Designing a minibinder against FliT

The target is flagellar protein FliT from Hypericibacter: MTDTPTLVGELVYLTGITEAARRHLRQGQLLDLTSLDERCATLCTRLESVTGADREMLRAAFLALVAELNLLEAELKASRDATMSEINAVTQRRRAAGAYGHAGLNAGARGR

The starting binder is: MSDEELKEYLKDKIDSKPLEEAGKFIEEEAEKVKDPKERFRFLKVAEKAVEDADISEKERLNLKLLVATLLKAHHPNTLLDIMFNN

This is the structural model for those sequences.
């Protein structure tokens, strides 16, 4: 018999860590996710042995963690796209400034 | 190949490629590793290679975000399989 209350506690804990990682990411900070990664991998292994009524008991906490991990993944992708766009925008601004001379230089979008 | 040897291999590839090609290389190599345990190990070594790579801090953040994305994509899919496939 898997210790189901302990697994619920782990699911809730990992959901909270994932929520915290998302908050920091929105502030532009990528937390070290090594512990989250390792504990999620261990959790997957432990959950493979859970069956029947015990699995149903875990359902809500389980789906909550999956939802948070999916949101974190989407936000990581978006953050990466933003870094690529920023790199490209700097390059394009330099080219535009060189082509047009003094007008429009560093004006940002004309008037903000 | 040991983890240290793999890390140096990945670092050398990252150092020698434009950012977009380095990212695609990591993504494609991770996709070739089908065993979940081995893929997780690969991605953790890739994280270390990105830390050690001779690249700008903006480029480093870009690749760190890529590897983090690949690690997180692994977990939700495995968890869903457990829930629905018993």
């Amino acid at each position: 018999m898997t210790d189901t209350p302990t697994l619920v506690g782990e699911l809730v804990y990992l959901t909270g860590i994932t929520e915290a990682a998302r908050r920091h990411l929105r502030q532009g900070q990528l937390l070290d996710l090594t512990s989250l990664d390792e504990r999620c991998a261990t959790l997957c292994t432990r959950l493979e042995s859970v069956t029947g009524a015990d699995r149903e008991m875990l359902r809500a906490a389980f789906l909550a963690l999956v939802a948070e991990l999916n949101l974190l993944e989407a936000e990581l992708k978006a953050s990466r796209d933003a870094t690529m766009s920023e790199i490209n925008a700097v390059t394009q601004r330099r080219r535009a400034a060189g082509a047009y001379g003094h007008a429009g230089l560093n004006a940002g979008a004309r008037g903000r | 190949m040991s983890d240290e040897e793999l890390k140096e291999y990945l670092k050398d590839k990252i150092d020698s490629k434009p950012l977009e090609e380095a990212g695609k290389f990591i993504e494609e190599e991770a996709e070739k590793v089908k065993d979940p345990k081995e893929r997780f190990r690969f991605l953790k070594v890739a994280e270390k290679a990105v830390e050690d790579a001779d690249i700008s801090e903006k480029e480093r953040l870009n690749l760190k975000l890529l590897v983090a994305t690949l690690l997180k994509a692994h977990h939700p899919n495995t968890l869903l399989d457990i829930m629905f496939n018993n």

All structures and binding outcomes here are computational predictions, and none has been measured.

Q: Is the binder's L65D/M83W variant predicted to hold the target as well as the starting template?

A: No, far less well. Binder L65 lay against target L30, S79 and R80, and M83 against target R55, R59 and F62. The variant cannot be placed reliably. A buried charge or an oversized ring could each be responsible.

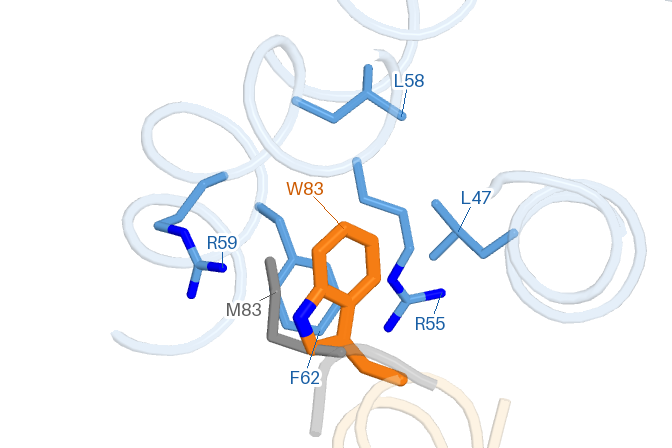
M83W near target R55, R59 and F62, with the old side chain gray, the new one orange and target residues blue. These views use one predicted model apiece and draw its polar contacts as dashes; some don't hold up in repeat predictions, and the text doesn't count them.

Q: Going by the predictions, is H75K something I'd regret ordering?

A: Probably; binding gets much worse. The histidine touched target D37 and C40 and hydrogen-bonded to the D37 backbone. Lysine reaches only target A41, so its charge seems to find no partner.

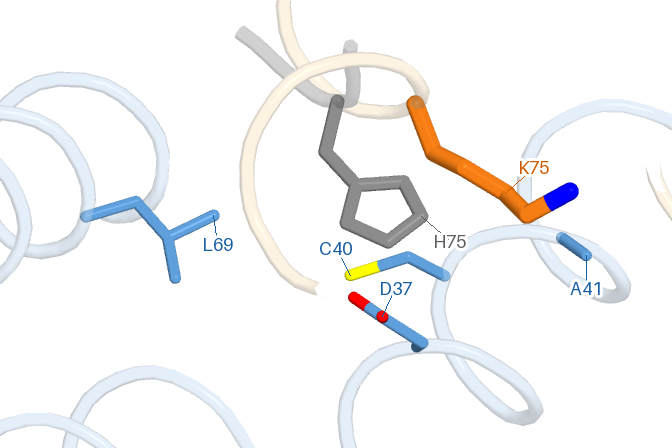
H75K with target D37, C40 and A41.

Q: How is predicted binding affected by K44N?

A: Negatively. The lysine formed a hydrogen bond with target T34 and a salt bridge with target D37. Short, neutral asparagine just grazes T34, suggesting that reach and positive charge matter here.

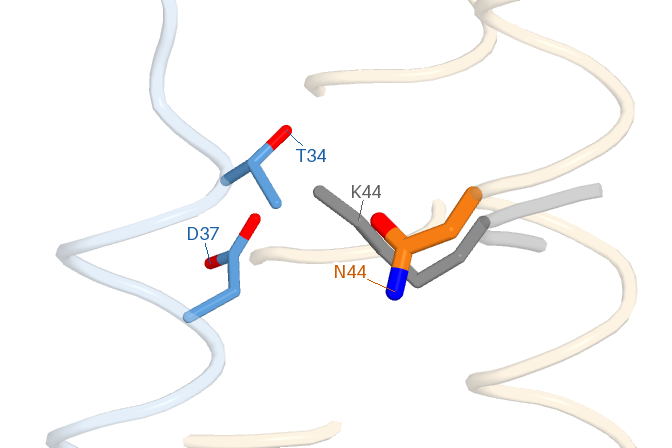
K44N with target T34 and D37.

Q: Should the F84I variant hold on as well as before?

A: Yes, about as well in the model. Neither side chain makes lasting contact with the target, which likely explains the indifference. The template keeps F84.

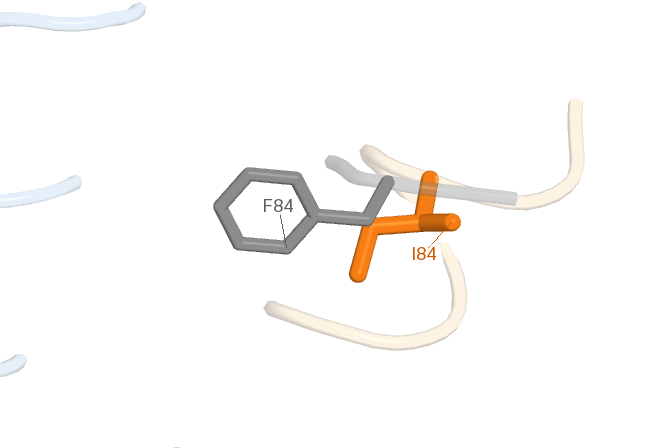
F84I, with no target residue close enough to draw.

Q: Would I expect to regret ordering K58S/L71F?

A: Probably; predicted binding drops. Serine gives up binder K58's salt bridge to target E86 and most of its contact with target I87, while F71 meets target D37 as leucine did. The lost bridge is a plausible cause, though this step cannot separate the changes.

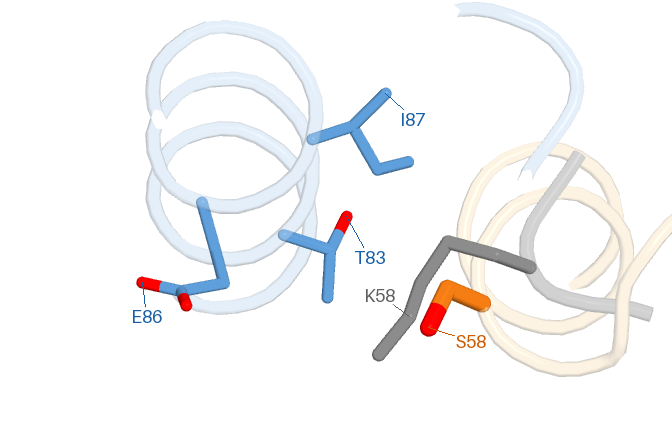
K58S with target E86 and I87.

Q: What does L19F/F40L do to modelled binding?

A: It weakens it. Binder F19 still meets target M84 and I87, but L40 hardly reaches target D37 and E38, which the phenylalanine covered. Binder K72 also loses hydrophobic contacts, so the cost may be spread around.

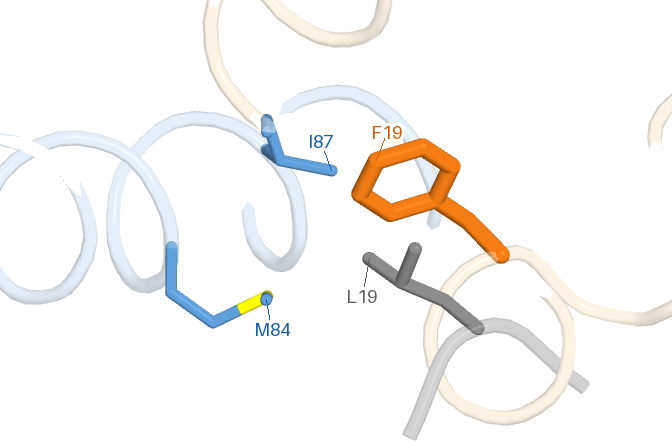
L19F with target M84 and I87.

Q: Is E8Q/K72R predicted to keep its grip?

A: Yes, and to improve it, so this becomes the template. Binder position 8 stays clear of the target. Arginine keeps lysine's salt bridge to target D37 and its contacts with L33 and E73, but loses target L36, L72 and L76. Its broad charged tip may suit D37, though the contacts don't explain the gain and E8Q could contribute.

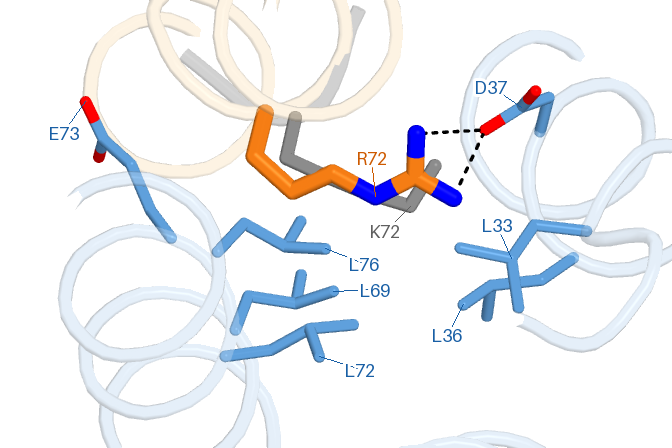
K72R with target L33, D37 and E73.

Q: Would the predictions make me regret E20K/L71P?

A: Probably; binding is far worse, with no dependable bound arrangement. Binder E20 touched target M84, and L71 skimmed target D37. Proline may disrupt the binder's fourth helix, which supplies most of the interface, but the charge reversal could also hurt.

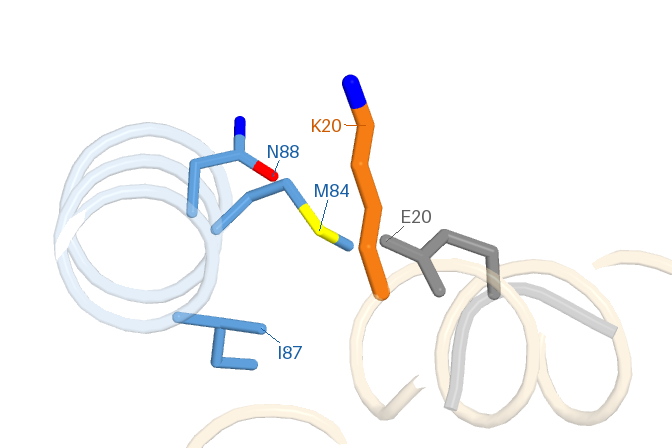
E20K near target M84 and I87.

Q: How does computed binding respond to K44Y/I82N?

A: It falls sharply. Tyrosine touches target T34 but loses the hydrogen bond there and the salt bridge to target D37. Binder I82 nestled against target C44, L47 and E48 and made a backbone hydrogen bond with target R55; polar asparagine keeps only faint contact. Both losses probably matter.

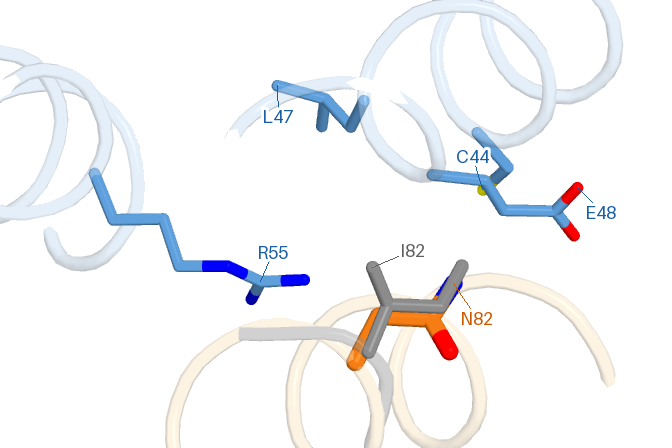
I82N with target C44, L47, E48 and R55.

Q: Is L19A/F40W expected to hold on as firmly as the template?

A: No, less firmly. Alanine is too short to do more than brush target M84 and I87, where leucine rested. Tryptophan keeps target D37 but loses E38, so the larger ring apparently offers no compensation.

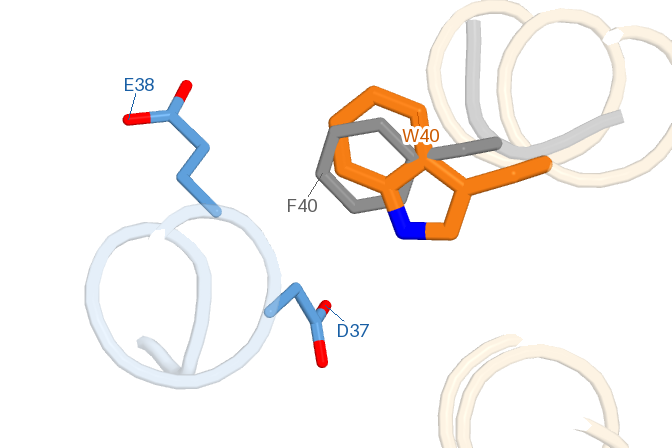
F40W with target D37 and E38.

Q: Is F40I/L61F an order I'd regret, judging by the model?

A: Probably; binding gets much worse. Isoleucine leaves target D37 and E38 altogether, while binder position 61 trades a glancing touch on target T83 for contact with target L30. Every replacement of binder F40 has lost contact, hinting that phenylalanine fits best, although none came alone.

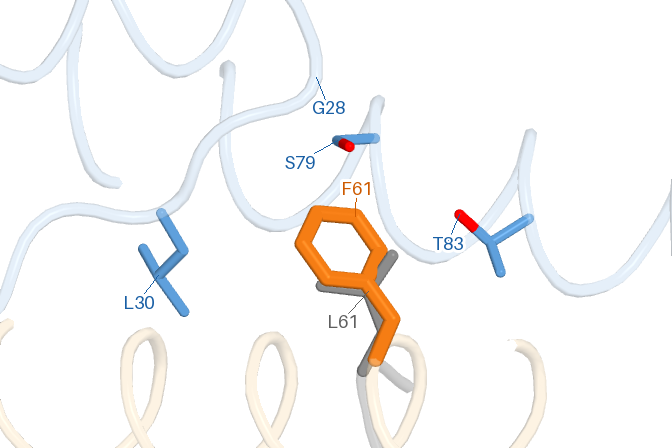
L61F with target L30 and T83.

Q: How is predicted binding affected by L65W/L66E?

A: Very negatively, and no credible complex emerges. Both leucines leaned on target R80, with binder L65 also reaching target L30 and S79. Tryptophan may crowd this spot, and glutamate beside the arginine does not rescue the pair.

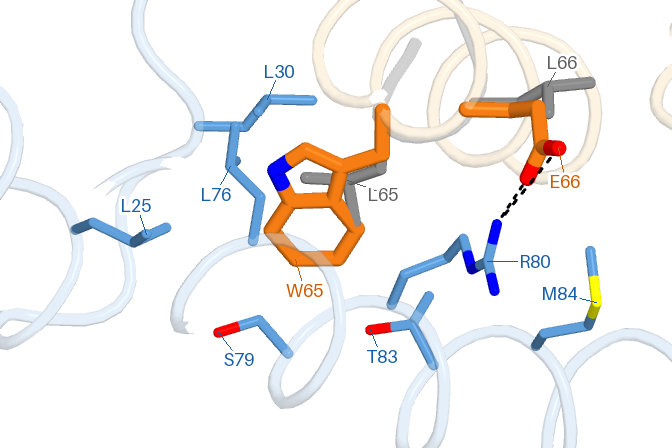
L65W/L66E near target L30, S79 and R80.

Q: Does H75L hold on as well as before in the model?

A: Yes, about as well, and the template keeps H75. In this template the histidine just rests on target C40; leucine does likewise and adds target L69. Given lysine's poor showing, the site seems to prefer a compact, uncharged side chain.

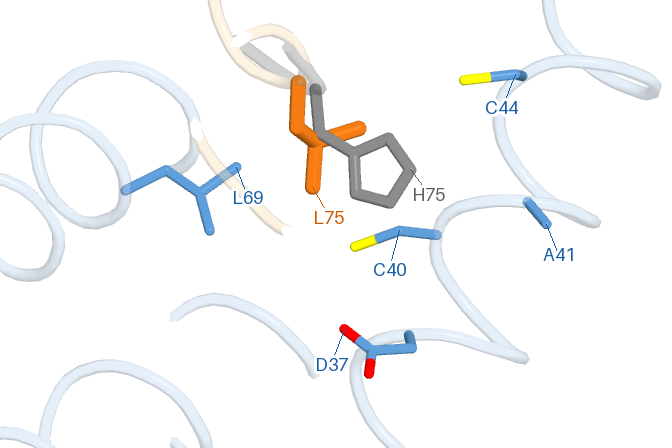
H75L with target C40 and L69.

Q: Might I regret ordering L71I/R72Y on its predicted binding?

A: Probably; it gets worse. Binder position 71 still only skims target D37. Tyrosine spreads over more of the target, including L36, L69, L72 and L76, and hydrogen-bonds to D37, but arginine's salt bridge is gone. Extra contact apparently cannot replace the charge pair, though L71I may share the blame.

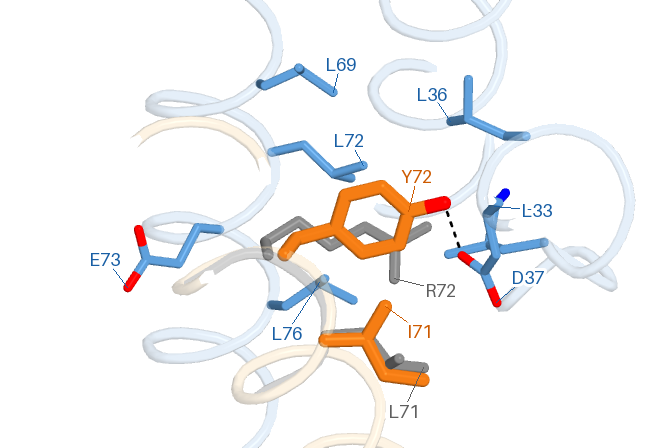
R72Y/L71I with target L33, D37, L69 and L76.

Q: What happens to computed binding with N62Q/R72F?

A: It drops steeply. Glutamine abandons asparagine's hydrogen bonds to target R80 and lies along target T83, M84 and I87 instead. Phenylalanine touches target L33, L36, D37 and L69 but cannot form a salt bridge. Either loss of polar anchoring could account for this.

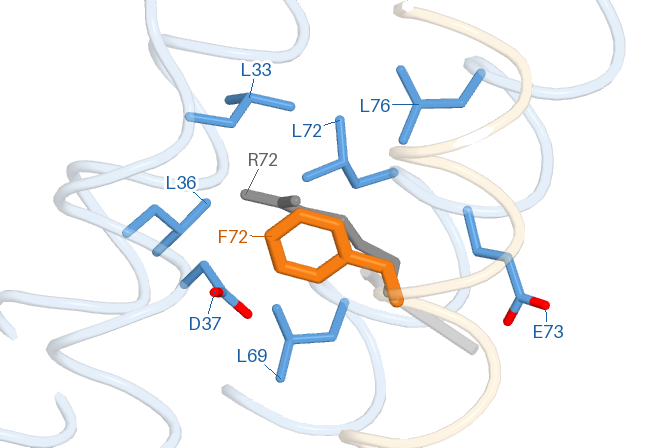
R72F with target L33, L36, D37 and L69.

Q: Should R39K/I82V hold the target as well as the template does?

A: Yes, and even better by prediction, so it becomes the template. Binder position 39 has no stable target contact. Valine lets go of target C44 but keeps L47, E48 and the backbone hydrogen bond to R55. A smaller hydrophobic group may seat more comfortably, though neither change is tested alone.

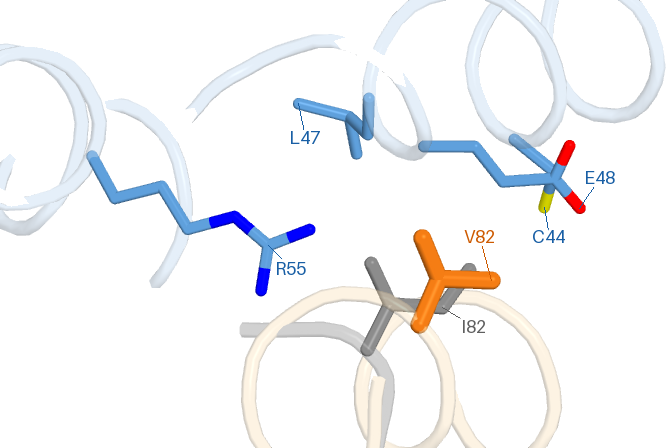
I82V with target C44, L47, E48 and R55.

Q: Do the predictions say I'd regret P76V?

A: No, it improves binding and is kept. Proline touched target L69; valine adds target N70, and binder L61 and F84 now meet target T83 and F62, respectively. Valine also supplies the backbone NH that proline lacks, which may steady the fourth helix.

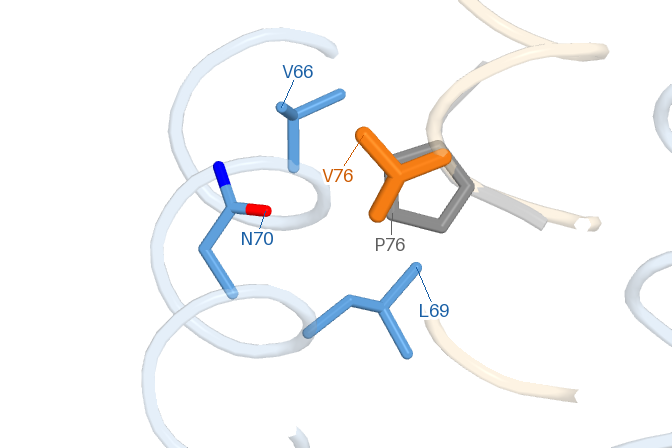
P76V with target L69 and N70.

The best design carries E8Q/R39K/K72R/P76V/I82V and is predicted to bind far better than the start: MSDEELKQYLKDKIDSKPLEEAGKFIEEEAEKVKDPKEKFRFLKVAEKAVEDADISEKERLNLKLLVATLLRAHHVNTLLDVMFNN

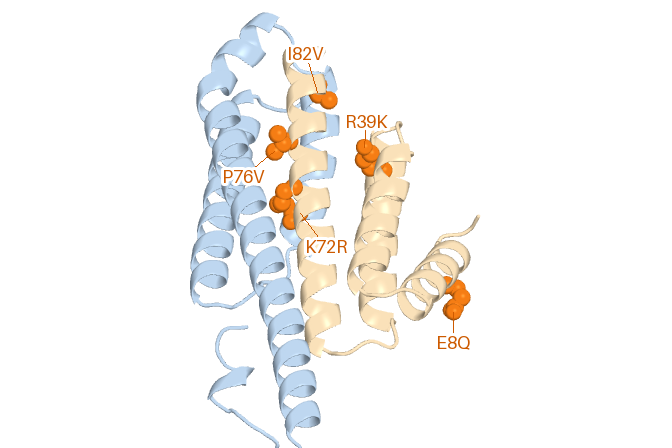
The final complex, with the target pale blue, the binder pale orange and side chains that differ from the start as orange spheres.

For this target, the predictions favor a long binder helix with polar anchors and moderately sized hydrophobic side chains. Target D37 is best met by positive charges at binder positions 44 and 72, with F40 alongside. Binder N62 hydrogen-bonds to target R80 and T83, L65 and L66 flank R80, and L19 and K58 cover target I87.

Toward the helix's end, the predictions favor histidine or leucine at binder position 75 and valine at 76 and 82. Binder L79, L80, M83 and F84 gather around target F62, though position 84 tolerated isoleucine in the starting design.

They argue against lysine at binder position 75 and against giving up the lysine at 44. Less certainly, because these changes came in pairs, they disfavor aromatics at 72, proline at 71, asparagine at 82, and charged or bulky replacements around 65, 66 and 83. Throughout, keeping the salt bridges and a comfortable fit appears to matter more than touching more of the target.